A tyrosine on one of the target's helices marks this binding site, with acidic side chains around it and a phenylalanine on a nearby loop. The target is an archease domain-containing protein from a Candidatus Rokubacteria bacterium, possibly just one domain of it. All structures and binding effects here are computed estimates that await experimental testing.

Target sequence: MPARVRRPRVSQASDEGFRYLDVAADVGVEAWAPDLPGCFRQALRGLFSLIVPLDSVRPVETRELAAQGEPLDALLVQWLNEAIYLHDIEGFVLHDLELPEVGPARVHALLRGEAVDPTRHPRGLLVKAATFHDLALVQEPGRVTARVILDI

Starting binder, 91 residues: MVERDVKITRKDVALLLHLLNKAATEMDVFKILDNIRKKIHKLRDEKGDNMTVDDLFEVLEEELEKVEDEELREKVYRMFEDILEKVLESR

Backbone model:
Amino acid sequence: MPARVRRPRVSQASDEGFRYLDVAADVGVEAWAPDLPGCFRQALRGLFSLIVPLDSVRPVETRELAAQGEPLDALLVQWLNEAIYLHDIEGFVLHDLELPEVGPARVHALLRGEAVDPTRHPRGLLVKAATFHDLALVQEPGRVTARVILDI
Amino acid sequence: MVERDVKITRKDVALLLHLLNKAATEMDVFKILDNIRKKIHKLRDEKGDNMTVDDLFEVLEEELEKVEDEELREKVYRMFEDILEKVLESR
Repeated sequence: MPARVRRPRVSQASDEGFRYLDVAADVGVEAWAPDLPGCFRQALRGLFSLIVPLDSVRPVETRELAAQGEPLDALLVQWLNEAIYLHDIEGFVLHDLELPEVGPARVHALLRGEAVDPTRHPRGLLVKAATFHDLALVQEPGRVTARVILDI
Repeated sequence: MVERDVKITRKDVALLLHLLNKAATEMDVFKILDNIRKKIHKLRDEKGDNMTVDDLFEVLEEELEKVEDEELREKVYRMFEDILEKVLESR
């Protein structure tokens, strides 16, 4: 009798991902990917993972998340602040997102998730804002890295 | 004209800071707004429901005193005042 095969979750690969940095009383998200859209995706995943584990969220609702601004590092901060606002007002929590469309002065993505449910979603951190403190966006051939400090 | 003793809610602060971030287009403005946001959040933690419009302007004025560029000071002050008025009118 064959063992039941559990479908593996997509794991964080070495060529893309995110991690956290402790910065005094705040937390930083460092994200990387082979290209700019992938890096934006990982930064957003990193942000929402602080709020609620992504695996606990059902992908039953879609939300558009868009921002404008330049240069690209400021655009990333603006986009993350749109996400924080979406969570603050609508209680949206993220499962995942499609690869964002990233232009020189605008970004857009479709987010999949749901409204937060205290009975199913473990409480995470309150994220007040994405900030411009020690902001970094580094684009290299085949690798984009970003660092954004979040005010908690 | 905004009365200085009007109470400011958590949602008012969230909308104010959100609209200020959307209106800003220059790095110098972004950096000033970062400092202002951090102080506003600290005051919100300390005062809760007792926070007022006066508190917001005190933070704004304190941070703008650090800015040598007079045009930049006036730009940020007007932006803050205009957006705050819109936030208060919307509730």

The binder's first helix lies along the target's helix: His18 rests against Tyr85, the backbone of Asn21 hydrogen-bonds to Gln78, and Lys22 pairs with Glu82. Its second helix follows the target's strand and loop from Lys128 to Phe132. Edits are always to the binder, and each variant is compared with the baseline, the leading design at that point.

## Variant 1: positions 21, 37 and 45

Asn21Leu, Arg37Thr and Asp45Val together are predicted to be severely damaging. In the baseline, Asn21 bonds to the target's Gln78, Arg37 lies against Ala129, and Asp45 forms a salt bridge with Lys128. Valine cannot make that bridge and threonine lacks arginine's reach, so both may contribute. The variant has no reliable placement on the target from which to read new contacts.

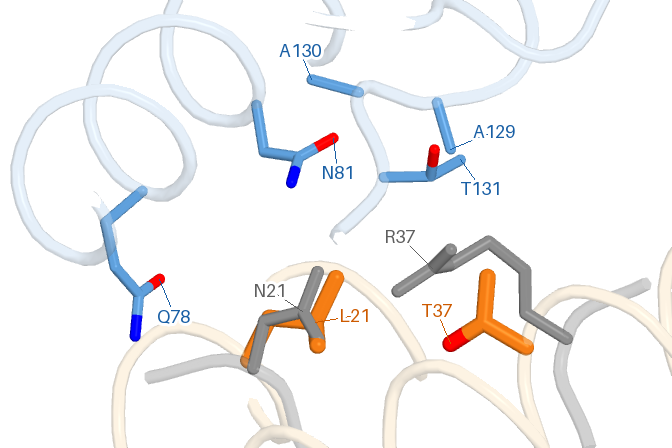
Asn21Leu and Arg37Thr near Gln78 and Ala129, with old side chains gray, new ones orange and target residues blue. Only one of the repeated predictions is pictured each time, with dashes for its possible hydrogen bonds; the discussion ignores those that don't recur across predictions.

## Variant 2: positions 5, 18, 29 and 34

With Asp5Glu, His18Met, Val29Ile and Asp34Glu, the modelled interaction gets weaker. Positions 5 and 29 have no consistent partner, which makes the other edits likelier causes. Methionine removes the ring beside the target's Tyr85, while glutamate lengthens a side chain already touching Thr131 and Phe132. The docking is too uncertain to say more.

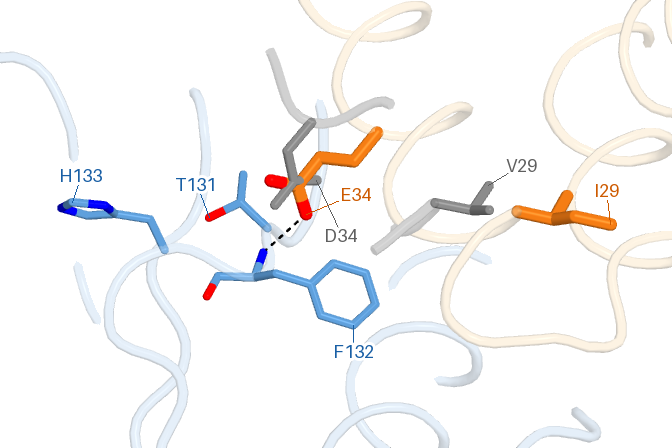
Asp34Glu and Val29Ile, with the target's Thr131, Phe132 and His133.

## Variant 3: position 27

Met27Arg is predicted to be tolerated, with essentially no change. Methionine, on the second helix, leans on the target's Phe132; arginine instead forms a salt bridge with Asp73. Meanwhile, the binder's Lys22 loses its bridge to Glu82. The gain and losses plausibly cancel, and the starting design remains the baseline.

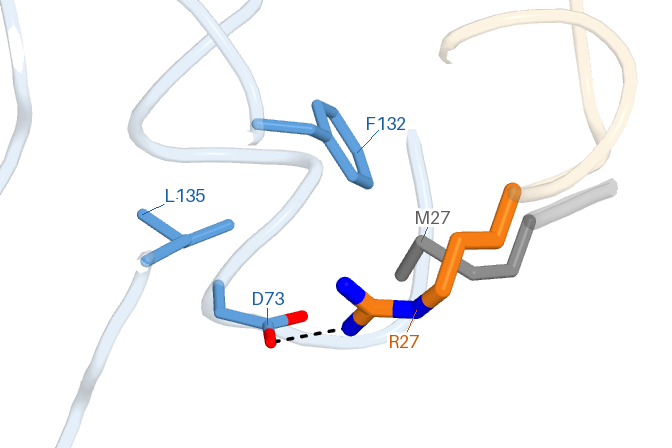
Met27Arg with the target's Asp73, Phe132 and Leu135.

## Variant 4: positions 18, 27 and 30

The modelled interaction gets much weaker with His18Phe, Met27Gln and Phe30Trp. The original Phe30 fits among the target's Ala74, Gln78 and Phe132, where tryptophan may be too bulky. Glutamine also makes a neighbouring contact with Phe132 more polar, and position 18 loses its polar ring beside Tyr85. No dependable complex emerges to separate these effects.

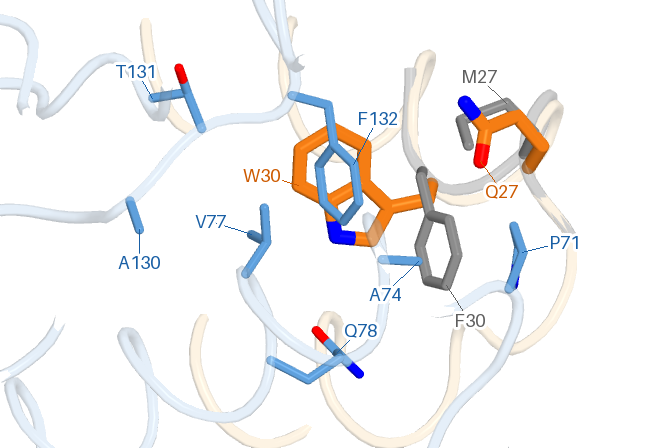
Phe30Trp and Met27Gln, laid onto the earlier design's pose, near the target's Ala74, Gln78 and Phe132.

## Variant 5: positions 10, 14, 30 and 38

Combining Arg10Val, Ala14Pro, Phe30Thr and Lys38Arg is predicted to be damaging. Arg10, Ala14 and Lys38 only graze the target's Asp88, Tyr85 and Asp151, respectively. Although the new arrangement is unresolved, there are natural suspects: proline tends to disrupt a helix, and threonine offers little of Phe30's hydrophobic surface.

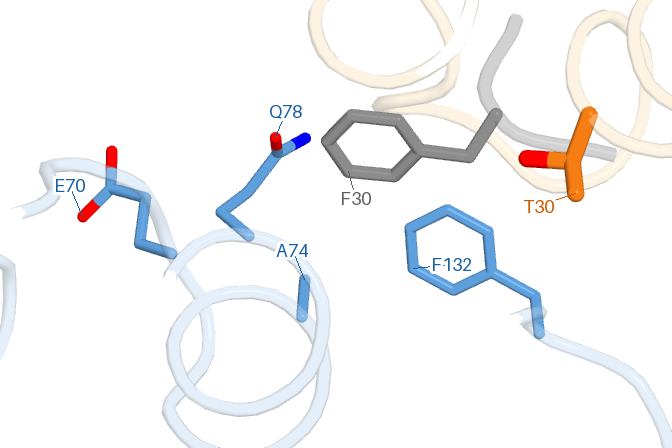
Phe30Thr with the target's Ala74, Gln78 and Phe132.

## Variant 6: positions 14, 15 and 30

Ala14Trp, Leu15Phe and Phe30Lys make the modelled interaction far weaker, leaving no trustworthy binding mode. Large rings at 14 and 15 may crowd the target's Tyr85, which the original residues just brush. Lysine at 30 would also put a charge against Ala74 and Phe132, where nonpolar packing probably suits better.

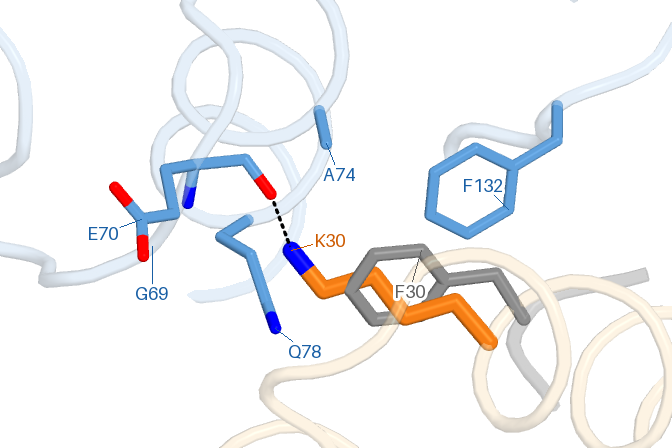
Phe30Lys beside the target's Ala74, Gln78 and Phe132.

## Variant 7: position 30

Phe30Val alone is predicted to be damaging, and the binder no longer settles convincingly on the target. Valine is hydrophobic but probably too short to span Ala74, Gln78 and Phe132, and it is less comfortable in a helix. This isolated edit suggests that the ring's size and shape matter, consistent with the tryptophan, threonine and lysine variants.

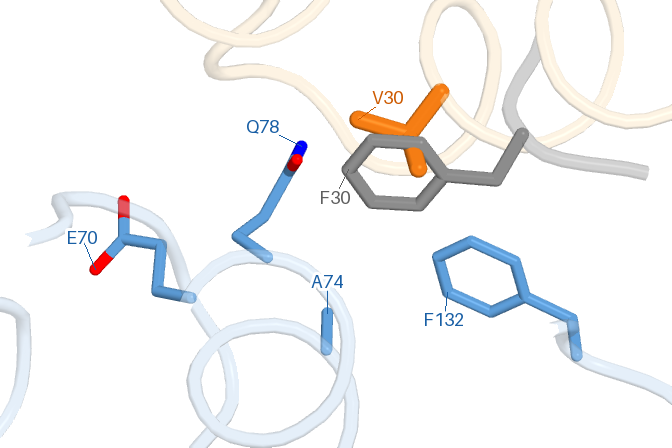
Phe30Val among the target's Glu70, Ala74, Gln78 and Phe132.

## Variant 8: positions 15, 18 and 24

For Leu15Ala, His18Phe and Ala24Leu, the modelled interaction gets sharply weaker. The first two alter the surface facing the target's Tyr85, while the third enlarges a loop residue at the edge of Gln78. Phenylalanine might seem a good partner for tyrosine, but neither variant containing Phe18 docks reliably. Both carry other edits, so its own role is uncertain.

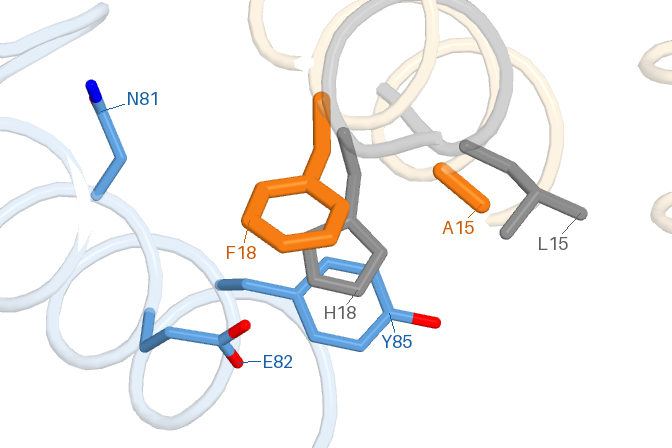
His18Phe and Leu15Ala near the target's Asn81, Glu82 and Tyr85.

## Variant 9: positions 34, 37 and 38

The second-helix edits Asp34Ser, Arg37Lys and Lys38Trp are predicted to be highly damaging. Serine may give up some of Asp34's contact with the target's Thr131 and Phe132, and lysine lacks the broad, flat tip of the arginine beside Ala129. Tryptophan removes a positive charge near Asp151. Without a credible complex, these remain possibilities.

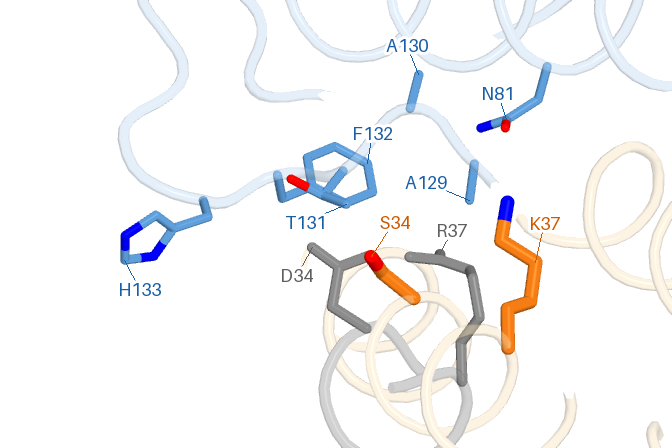
Asp34Ser and Arg37Lys along the target's Ala129 to His133.

## Variant 10: positions 14, 15, 18 and 34

Ala14Leu, Leu15Val, His18Ile and Asp34His leave the modelled interaction much weaker and the binder's placement unclear. Valine and isoleucine branch close to the backbone, which may unsettle the helix facing the target's Tyr85. Histidine puts a ring where the compact Asp34 meets Thr131 and Phe132. Every replacement of Asp34 accompanies a loss, though none is tested alone.

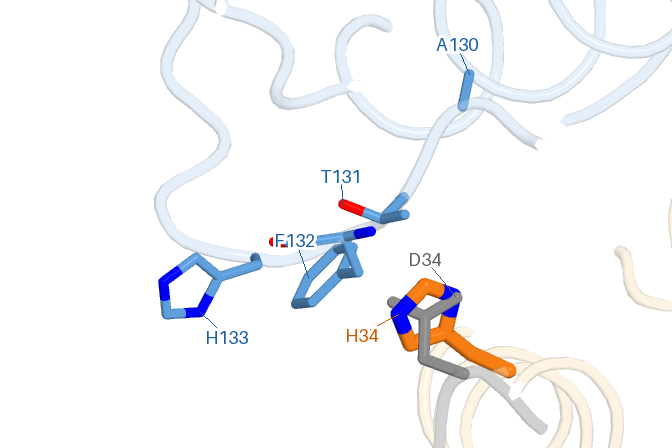
Asp34His with the target's Thr131, Phe132 and His133.

## Variant 11: positions 18, 25 and 56

Together, His18Arg, Thr25Gly and Leu56Ile are predicted to be very damaging. His18 is the residue against the target's Tyr85, Thr25 skims Glu70 from the loop, and Leu56, on the third helix, has no regular target partner. Glycine could loosen the loop and isoleucine could disturb the fold, but with no well-defined complex the contacts cannot explain the loss. The baseline is still the starting design.

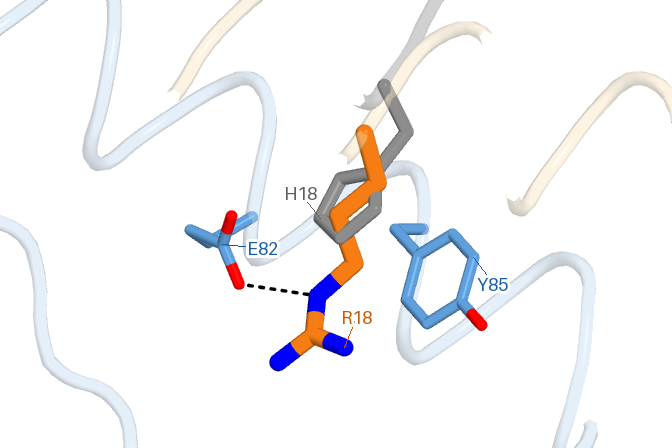
His18Arg beside the target's Glu82 and Tyr85.

## Variant 12: positions 10, 18 and 22

With Arg10Tyr, His18Arg and Lys22Arg, the modelled interaction gets much stronger, and this variant becomes the baseline. Where histidine met only the target's Tyr85, Arg18 lies across Tyr85 and Ile89 and forms a salt bridge with Glu90. Its long aliphatic stem and charged tip seem well matched to a hydrophobic patch with an acidic rim.

Arg22 keeps the bridge to Glu82 and also presses against that residue. Tyr10 rests on Asp88 and hydrogen-bonds to it, where arginine hardly reached. Elsewhere on the helix, Ala14 gains contact with Ile89, Leu17 with Tyr85, and Asn21 bonds to the backbone of Gln78, suggesting a closer fit overall. The credit belongs to the combination, especially since His18Arg also appears in variant 11.

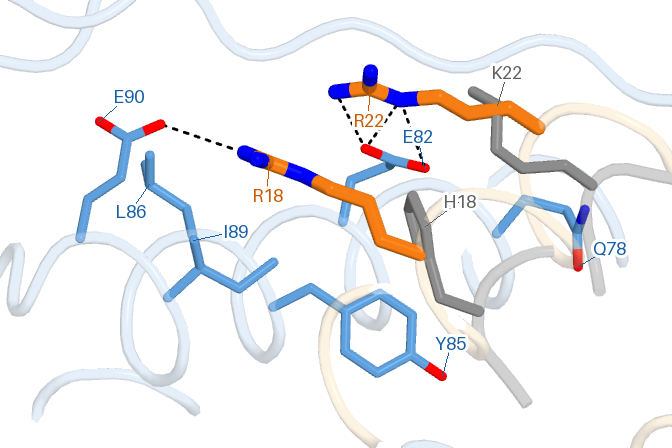
His18Arg and Lys22Arg with the target's Glu82, Tyr85, Ile89 and Glu90.

## Variant 13: positions 11, 14, 22 and 27

Lys11Tyr, Ala14Ser, Arg22Val and Met27Arg are predicted to be strongly damaging, and the docking becomes uncertain. Valine cannot pair with the target's Glu82, serine makes the contact with Ile89 more polar, and tyrosine adds bulk at the fringe of Asp88 and Ile89. Met27 touches Pro71 and Phe132 in this baseline, but arginine there was tolerated earlier, so suspicion falls more on its companions.

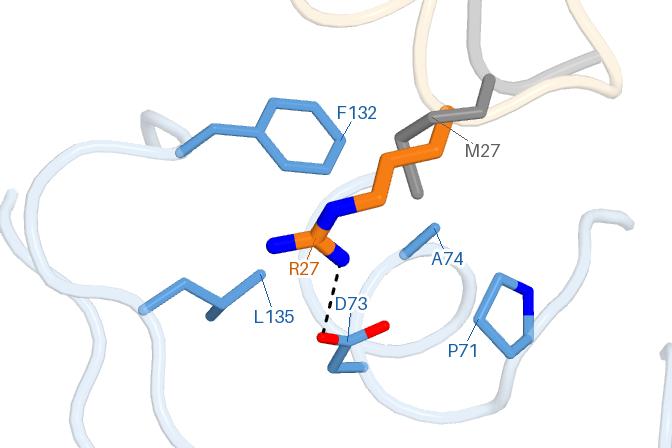
Met27Arg near the target's Pro71, Asp73 and Phe132.

## Variant 14: position 13

Val13Ile is predicted to be advantageous and is carried forward. Neither side chain makes lasting contact with the target, and the only shift at the interface is that the binder's Asn21 stops packing against Gln78. The contacts do not explain the gain; better packing within the binder is one possibility.

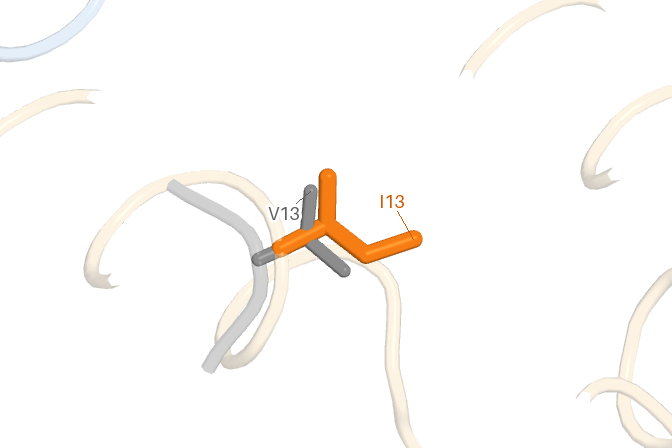
Val13Ile, with no target residue close enough to be drawn.

## Variant 15: positions 15, 17, 18 and 21

The modelled interaction gets far weaker with Leu15Asn, Leu17Met, Arg18Lys and Asn21Ala. In the baseline, Leu15 touches the target's Ile89, Leu17 touches Tyr85, and Arg18 spans both to reach Glu90. Lysine keeps the charge but loses arginine's flat tip. Alanine removes the amide from Asn21, which hydrogen-bonds to Gln78 and Glu82. Several small losses may add up, though no reliable structure confirms this.

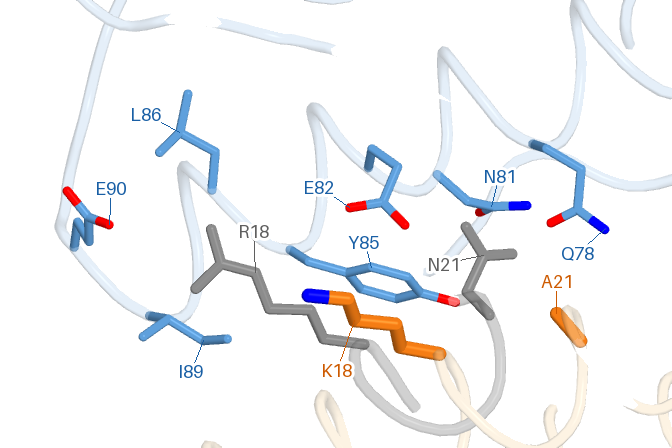
Arg18Lys and Asn21Ala with the target's Gln78, Glu82, Tyr85, Ile89 and Glu90.

## Variant 16: positions 15, 19, 27 and 43

Leu15Arg, Leu19Lys, Met27Leu and Leu43Val make the modelled interaction stronger, and all are kept. Arg15 preserves leucine's contact with the target's Ile89, presumably through its stem. Leu27 stays against Pro71 but leaves Phe132, which the binder's Lys31 now touches. Positions 19 and 43 have no persistent target partner before or after. Added positive charge may suit this acidic surface, but no edit is isolated.

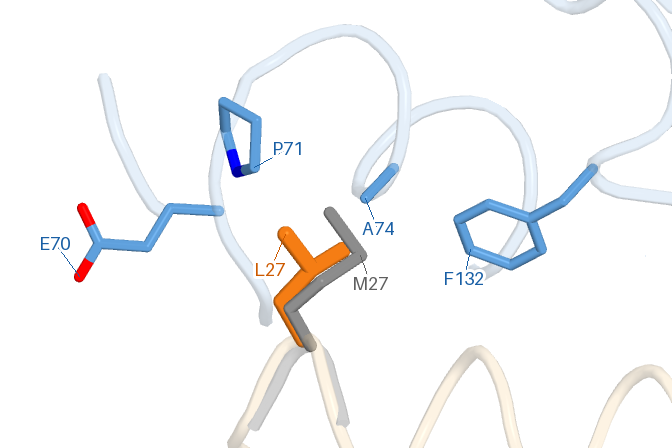
Met27Leu with the target's Pro71, Ala74 and Phe132.

## What the predictions favor

Variant 16 is the best design overall, with a confidently modelled interface and a far stronger predicted interaction than the start. It carries Arg10Tyr, Val13Ile, Leu15Arg, His18Arg, Leu19Lys, Lys22Arg, Met27Leu and Leu43Val.

Final binder: MVERDVKITYKDIARLLRKLNRAATELDVFKILDNIRKKIHKVRDEKGDNMTVDDLFEVLEEELEKVEDEELREKVYRMFEDILEKVLESR

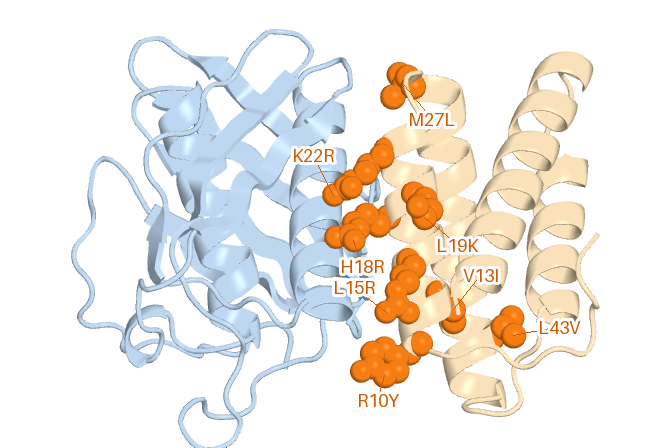
The whole final complex, with the target pale blue, the binder pale orange and side chains that differ from the start as orange spheres.

On the binder's first helix, the predictions favor side chains that cover the target's Tyr85 and Ile89 and reach the surrounding acids. Arg18 does both, pairing with Glu90, while Arg22 pairs with Glu82. A small Ala14, an aliphatic stem at 15 and Leu17 complete the packing, and Asn21 supplies hydrogen bonds to Gln78 and Glu82. Tyr10's contact with Asp88 is not evident in the final model, so it looks less central.

On the second helix, the clearest preference is phenylalanine at 30, nestled among the target's Gly69, Ala74, Gln78 and Phe132. Position 27 is more permissive, with leucine against Pro71, and Lys31 adds contact with Phe132. Asp34, Arg37 and His41 hydrogen-bond to the backbone of Phe132, Ala130 and Lys128, respectively, and Asp45 pairs with Lys128.

The predictions argue most directly against shrinking Phe30. More tentatively, since these edits came in groups, they discourage other replacements at 30, proline or bulky residues at 14, removing the charge at 22 or 45, and giving up the polar side chains of Asn21, Asp34 and Arg37.